# A nanobody interface with a bacterial HEAT repeat protein

The target is a HEAT repeat domain-containing protein from Zetaproteobacteria, and the sequence used may represent a single domain of it.

Target sequence: MKRLPGALMTDDDSQSSHAGFLLTVLADKDEDACLRENAAVYLGHMDDPMILAALICLASDADQYDRLLERCGNAIAETWDRNRDFDIRPVIDQVTEPAREAIRGWLNSK

The binder is a nanobody of 113 residues. Its starting sequence is: QVQLQESGGGLVQAGGSLRLSCAASGNTFSSIAMGWYRQAPGKEREFVAAISGRGNTAYADSVKGRFTISRDNAKNTVYLQMNSLKPEDTAVYYCASNFEYYWGQGTQVTVSS

Predicted structure:
Amino acid sequence: MKRLPGALMTDDDSQSSHAGFLLTVLADKDEDACLRENAAVYLGHMDDPMILAALICLASDADQYDRLLERCGNAIAETWDRNRDFDIRPVIDQVTEPAREAIRGWLNSK
Amino acid sequence: QVQLQESGGGLVQAGGSLRLSCAASGNTFSSIAMGWYRQAPGKEREFVAAISGRGNTAYADSVKGRFTISRDNAKNTVYLQMNSLKPEDTAVYYCASNFEYYWGQGTQVTVSS
Repeated sequence: MKRLPGALMTDDDSQSSHAGFLLTVLADKDEDACLRENAAVYLGHMDDPMILAALICLASDADQYDRLLERCGNAIAETWDRNRDFDIRPVIDQVTEPAREAIRGWLNSK
Repeated sequence: QVQLQESGGGLVQAGGSLRLSCAASGNTFSSIAMGWYRQAPGKEREFVAAISGRGNTAYADSVKGRFTISRDNAKNTVYLQMNSLKPEDTAVYYCASNFEYYWGQGTQVTVSS
């Protein structure tokens, strides 16, 4: 059974609480890797400055493994592409190489 | 591939308690985030609580302090302990997994005043 996109995302309080859970999962280095990676993907579908800051922070952490950094990079690029309301160039300079390559890959596919 | 079966709903008076259960089968349970959602008549479905495979939890503000989500990985089961129930908690409660990709059929909770 699969939930249709957007069914729960029309309630701001529900979306905020769900985002908090995803951020907790993303930040937990001891959590299951597939779950952390999925959390990064879903967070990339949300427009919230705190979410973006968390993604950039994690994407800049050289102690994180490549696949997670790539997911964070993709999520950052996706967030930027929706609204184009911040300068992505300083972010590209700041993040780790796997995240940087993911961001550049997204930009080049445009 | 994930099958979810809710149980434990029913009719209860305000101030009472219920415990919902959600049994999961299929993929590895310990790597799946599980959550509870609810939908009242005429309203959109809303987030209630979630738990990660490692046990990290989150709650909607409307239920914090009254509801507790937990999991038993040996039984592939997630629980929602609902205390201090209010008429506003009346809804169909759904168990969901993997960030809302897989849903159960729902169980009715009715809180009378």

The target site includes helical stretches running from Ser14 to Val25 and from Leu35 to Tyr42, with an acidic loop between them carrying Asp28, Asp30, Glu31 and Asp32. Both chains are numbered sequentially, without an antibody numbering scheme. All structures and effects on binding described here come from computational prediction, and none from experiment. Each variant is made by swapping nanobody residues in the current lead, initially the starting design, and is compared with that lead.

## CDR3 and the neighbouring loops

Phe99→Tyr, in CDR3, is expected to make little difference, and the lead is unchanged. Either ring rests against target Leu22, Leu35, Asn38, Ala39 and Tyr42. The added hydroxyl bonds to the backbone of target Leu35 without evident benefit, suggesting that the shared aromatic ring does most of the work.

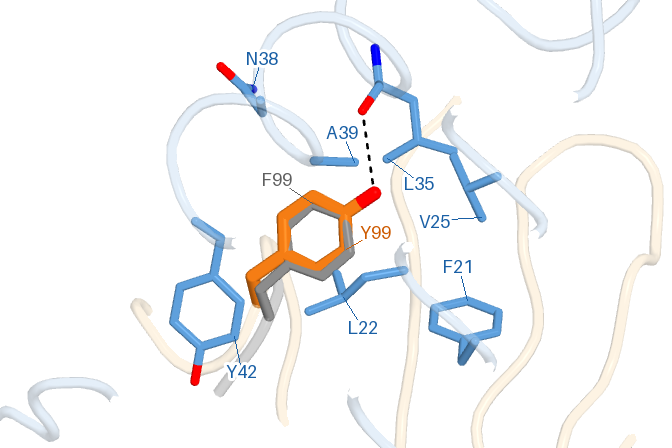
Phe99→Tyr near target Leu22, Leu35 and Tyr42, with the old side chain gray, the new one orange and target residues blue. Here and below, any dashes link polar atoms that lie close in one sampled model; the text follows the consensus of the predictions, so the two can differ.

Asn56→Glu/Ala58→Thr/Glu100→Tyr/Tyr101→Phe, spanning CDR2 and CDR3, is expected to hurt. In the lead, Asn56 hydrogen-bonds to target Asp28, Ala58 lies against target Phe21, and Tyr101 meets target Lys2 and Tyr42. The variant cannot be placed reliably on the target. A glutamate near Asp28 might be repelled, but no swap is tested alone.

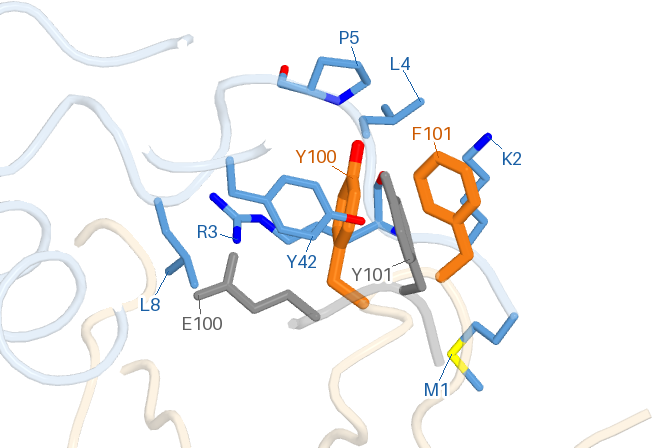
Tyr101→Phe/Glu100→Tyr, overlaid on the lead's pose, near target Lys2, Leu8 and Tyr42.

The variant Ile51→Phe/Tyr59→His/Phe99→Gly is also expected to hurt, and its binding mode is uncertain. In the lead, CDR2 residues Ile51 and Tyr59 only graze target Phe21 and Ser17, respectively. Glycine at 99 removes the ring that lies between the target helices, a plausible cause.

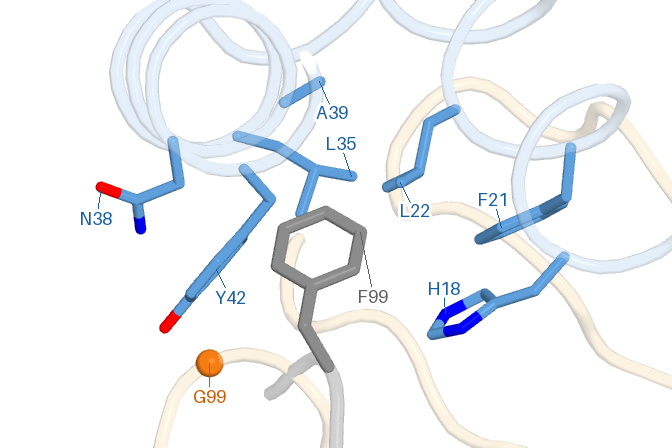
Phe99→Gly, overlaid on the lead's pose, among target Leu22, Leu35 and Tyr42.

Changing all three CDRs through Ser31→Gly/Ser52→Thr/Tyr59→Ser/Phe99→Tyr is expected to hurt, with no dependable pose emerging. Tyr99 is tolerated alone, so suspicion falls on the other swaps. Of these positions, Ser52 is the most engaged in the lead, touching target Phe21 and bonding to target Glu31, and threonine's extra methyl may crowd it.

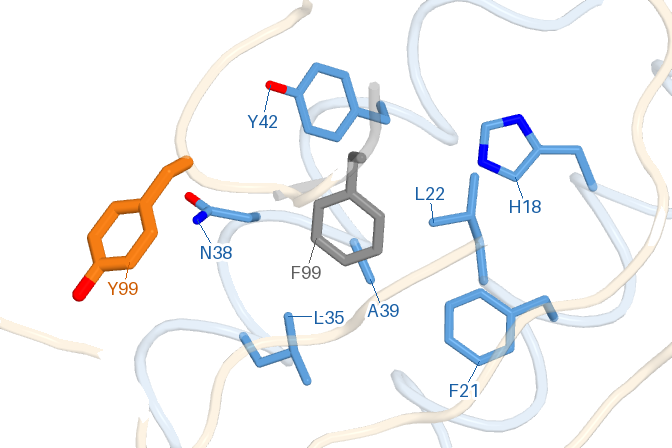
Phe99→Tyr, overlaid on the lead's pose, beside target Leu22, Leu35 and Ala39.

With Asn56→Tyr/Ala58→His/Glu100→His/Tyr102→Leu, the expected effect is again to hurt, and the starting design remains the lead. The modelled complex is too uncertain to read. Binder Glu100 and Tyr102 have no lasting contacts to lose, whereas rings at 56 and 58 may be too large for the places beside target Thr24 and Phe21.

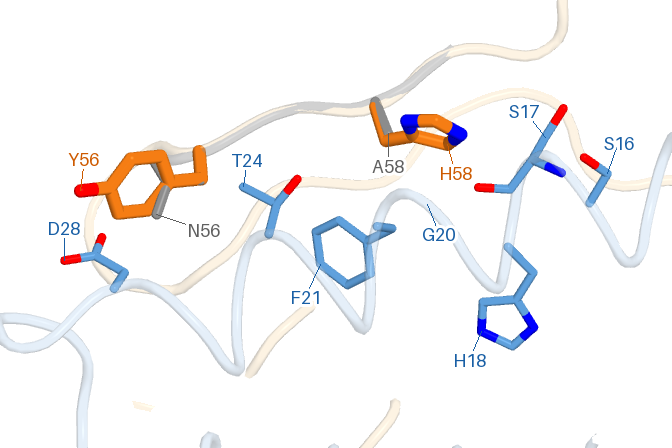
Asn56→Tyr/Ala58→His, overlaid on the lead's pose, near target Phe21, Thr24 and Asp28.

## CDR2 along the acidic loop and first helix

Arg54→Val, in CDR2, is expected to help, and this variant becomes the current lead. Arginine forms a salt bridge with target Asp28 and a backbone hydrogen bond with target Glu31. Valine gives up both but still rests against target Asp30 and Glu31, while framework Tyr37 gains packing and a hydrogen bond with target His18. A compact side chain may let the nanobody seat better, even though arginine matches the loop's charge.

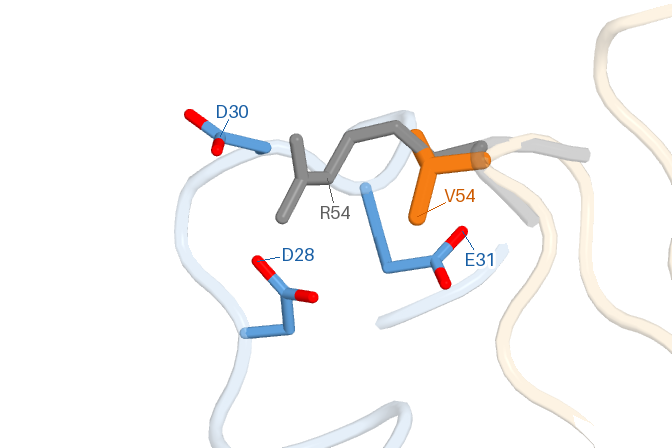
Arg54→Val beside target Asp28, Asp30 and Glu31.

Ala33→Met/Gly53→Ser/Ala58→Gly/Glu100→Gln is expected to help further, and all four swaps are carried forward. In CDR1, Met33 keeps alanine's contacts with target Phe21 and Leu35. Ser53 bonds to target Glu31, as glycine did through its backbone, and Gly58 largely withdraws from target Phe21. Gln100 retains the bond that Glu100 now makes to target Tyr42, also leans on that ring, and adds a bond to target His18. The gain cannot be assigned to any one swap.

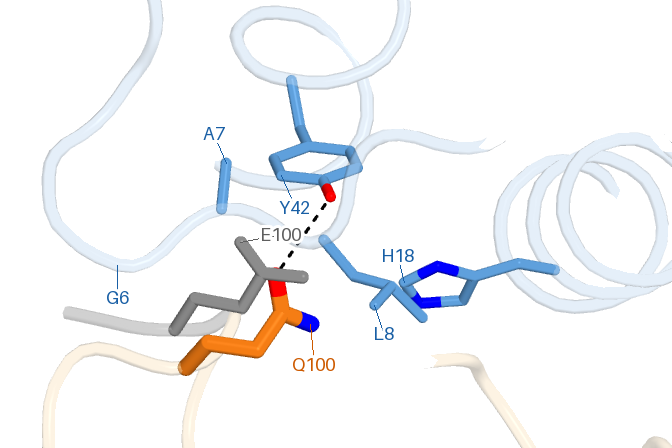
Glu100→Gln near target His18 and Tyr42.

Ala50→Leu/Ser52→Gly/Tyr59→Asp, all in CDR2, is expected to hurt considerably, and it yields no trustworthy pose. In the lead, Ala50 and Ser52 sit against target Phe21, and Tyr59 makes a backbone hydrogen bond with target Ser17. Leucine may overfill the space beside Phe21, while glycine lacks the hydroxyl that serine can offer target Glu31.

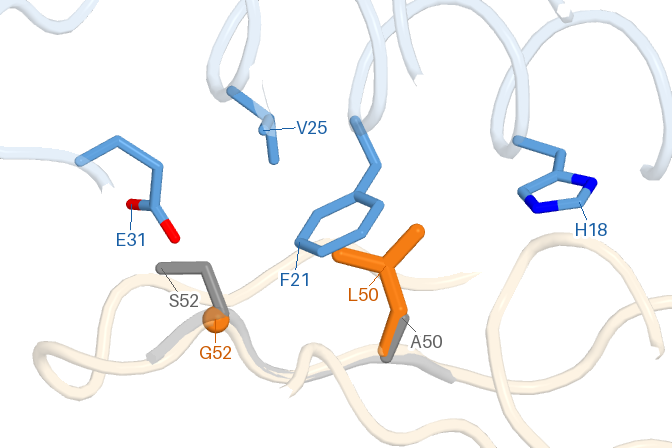
Ser52→Gly/Ala50→Leu, overlaid on the lead's pose, near target Phe21, Val25 and Glu31.

Met34→Ile/Tyr59→Ile/Tyr101→Glu, one swap in each CDR, is expected to help and gives the next lead. Binder positions 34 and 101 have no persistent target contact before or after. Ile59 only brushes target Ser17, whose backbone hydrogen bond now involves framework Asp61 instead, and binder Tyr37 loses its bond to target His18. These contacts do not explain the improvement.

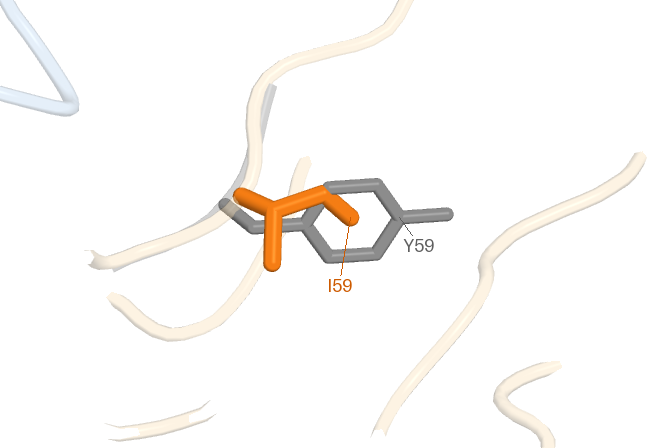
Tyr59→Ile, with no target residue near enough to be drawn.

The CDR2 variant Ile51→Leu/Ser53→Arg/Thr57→Ile/Ile59→Val is expected to hurt badly. Binder positions 51, 57 and 59 remain marginal to the interface. Arg53, however, loses serine's hydrogen bond to target Glu31 and finds no stable partner, although binder Asn56 picks up a bond to Glu31. A short donor may suit position 53 better than a long, charged one.

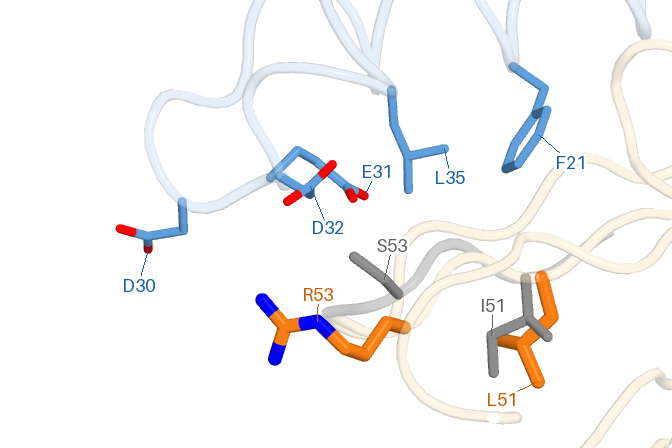
Ser53→Arg/Ile51→Leu near target Phe21, Asp30 and Glu31.

Met33→Ala/Val54→Arg/Asn56→Arg/Ile59→Tyr is expected to hurt by a wide margin. Both arginines form salt bridges with target Asp28, and Tyr59 takes back the bond to target Ser17 from binder Asp61. Ala33 touches only target Leu35, whereas methionine in the lead reaches target Phe21 and Val25. The salt bridges apparently cannot compensate for the other changes, which include reversing the helpful swap at 54.

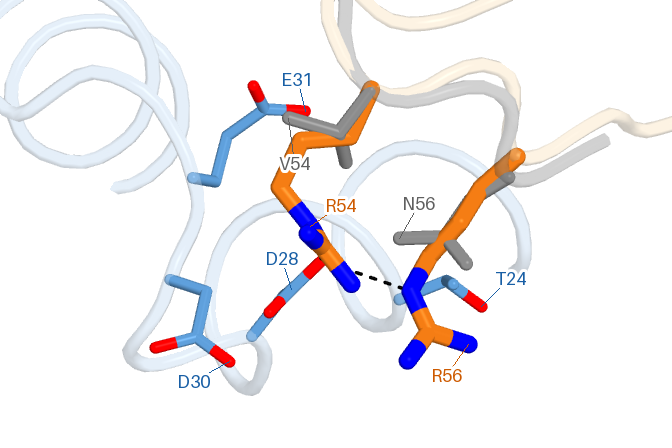
Val54→Arg/Asn56→Arg beside target Thr24, Asp28 and Glu31.

## The margins and centre of the contact surface

Ile32→Tyr, in CDR1, is expected to be neutral and is not kept. Isoleucine just reaches target Leu35, while tyrosine makes no sustained contact. Elsewhere, binder Glu44 meets target Thr10 and binder Asn56 bonds to target Glu31, to no apparent advantage.

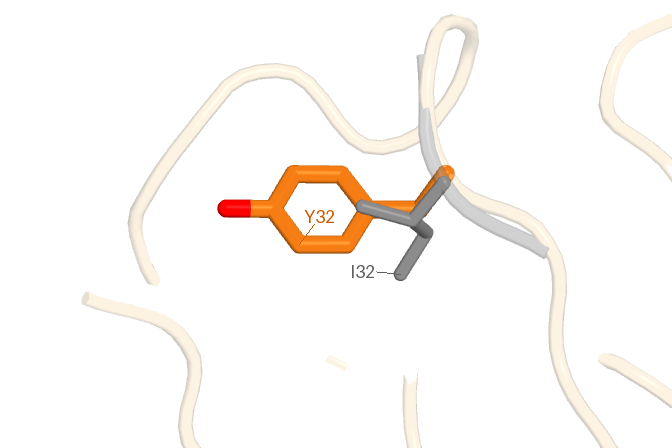
Ile32→Tyr, with no target residue close enough to show.

For Val54→Asn/Ile59→His/Asn98→Leu/Gln100→Leu, the expectation is that it hurts greatly. Asn54 adds hydrogen bonds with target Asp28 and Glu31, and His59 stays peripheral. In CDR3, position 98 trades target Leu35 for His18, and Leu100 loses glutamine's bond to target Tyr42. Either the altered CDR3 contacts or the loss of valine could be responsible.

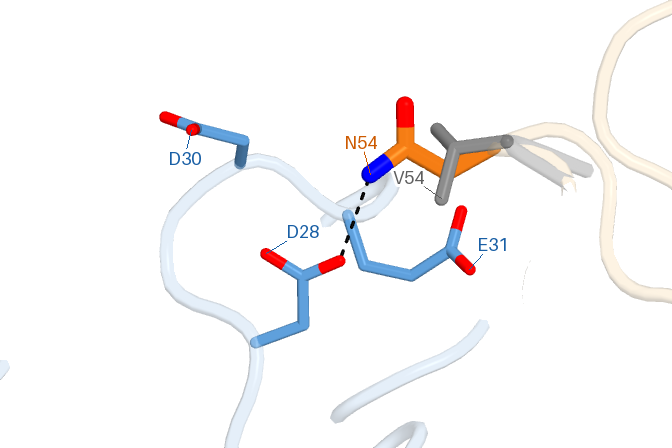
Val54→Asn beside target Asp28, Asp30 and Glu31.

Ile59→Leu is expected neither to help nor to hurt appreciably, so isoleucine stays. Both isomers merely skim target Ser17, which suggests that their branching matters little at this edge of CDR2.

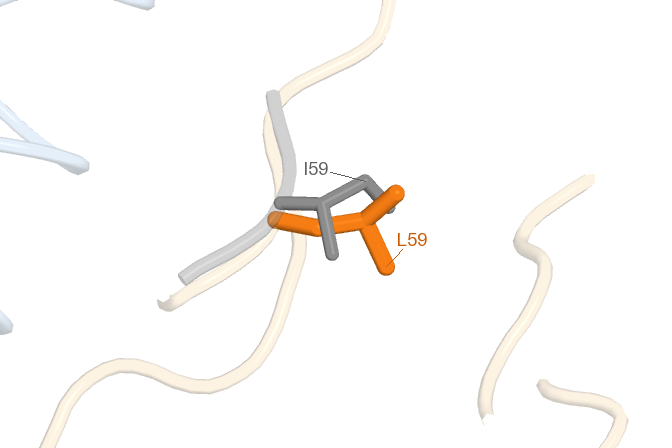
Ile59→Leu, with no target residue within drawing distance.

Ser31→Ile/Ala50→Leu/Asn56→Asp/Gly58→Arg is expected to hurt severely, leaving the pose unresolved. Binder Ser31 is peripheral in the lead, but the swaps at 50 and 58 add bulk beside target Phe21. Asp56 also replaces a hydrogen-bond donor to target Asp28 with a like charge. Crowding and repulsion are both plausible.

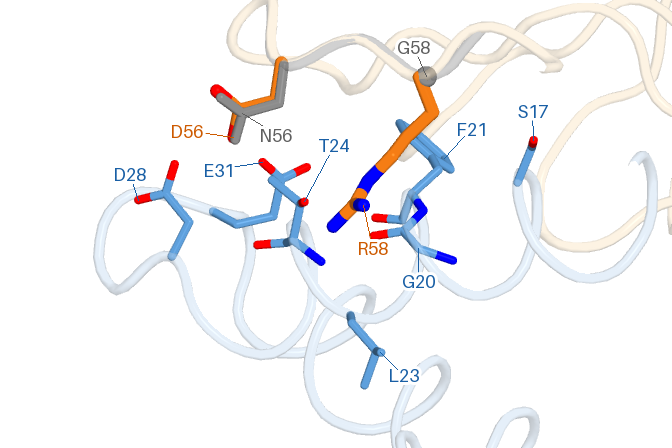
Asn56→Asp/Gly58→Arg, overlaid on the lead's pose, near target Phe21, Thr24 and Asp28.

Ser52→Lys/Val54→Tyr/Phe99→Met is likewise expected to hurt heavily, and no reliable arrangement is found. It enlarges two CDR2 residues that meet target Glu31 in the lead, and replaces the CDR3 ring beside target Leu22 and Leu35 with a flexible chain. Their separate effects cannot be distinguished.

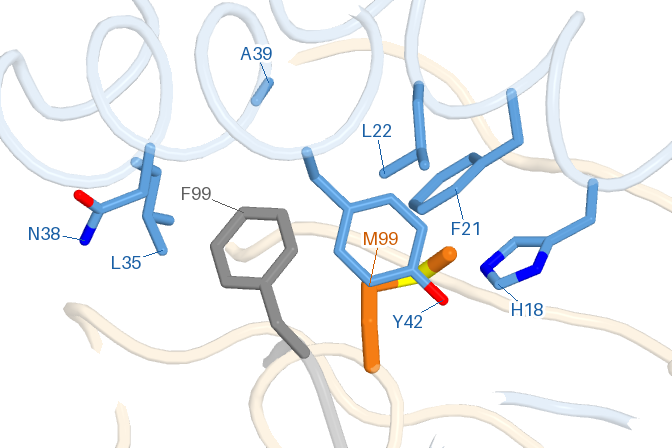
Phe99→Met, overlaid on the lead's pose, among target Leu22, Leu35 and Tyr42.

Val54→Phe is expected to hurt strongly on its own. Phenylalanine keeps the contact with target Glu31, adds a backbone hydrogen bond to it and reaches target Asp30. More contact therefore does not mean a better prediction. A large nonpolar ring may be poorly accommodated against this acidic loop.

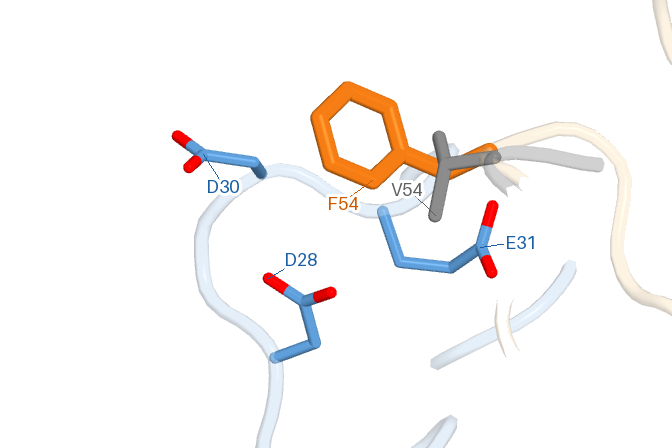
Val54→Phe beside target Asp28, Asp30 and Glu31.

## The interface as a whole

The best design is the current lead, carrying Ala33→Met/Met34→Ile/Gly53→Ser/Arg54→Val/Ala58→Gly/Tyr59→Ile/Glu100→Gln/Tyr101→Glu. It is predicted to bind far better than the starting design, although confidence in its interface is only moderate.

Final sequence: QVQLQESGGGLVQAGGSLRLSCAASGNTFSSIMIGWYRQAPGKEREFVAAISSVGNTGIADSVKGRFTISRDNAKNTVYLQMNSLKPEDTAVYYCASNFQEYWGQGTQVTVSS

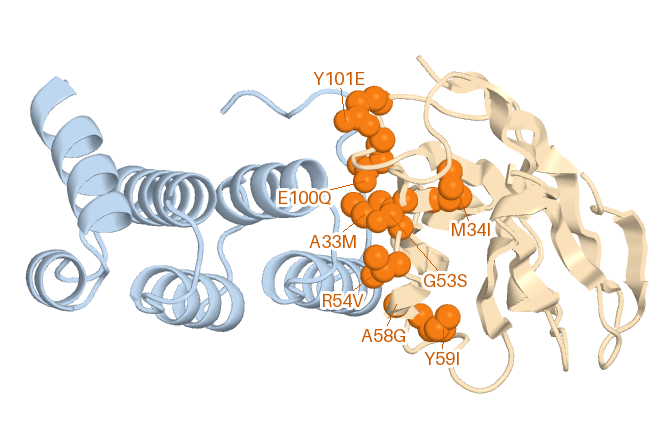
The final complex, with the target pale blue, the binder pale orange and side chains that differ from the start as orange spheres.

The predictions favor a binder that covers the target's hydrophobic helical surface. Position 99 takes an aromatic ring, phenylalanine or tyrosine, against target Leu22, Leu35 and Tyr42, flanked by binder Asn98 and the hydrogen-bonding Gln100. Target Phe21 is met by Met33 and the small Ala50 and Ser52, while framework Tyr37, Phe47 and Asp61 engage the helix around target Ser14, Ser17 and His18.

At the acidic loop, the predictions favor short, uncharged side chains: Ser52 and Ser53 for target Glu31, Asn56 for target Asp28, and valine at 54. The evidence is firmest at 54, where single swaps place valine above both arginine and phenylalanine. Combined swaps argue more tentatively against bulk at 50, 52 and 58, acids at 56, removal of the ring at 99, and arginines added to match the loop's charge.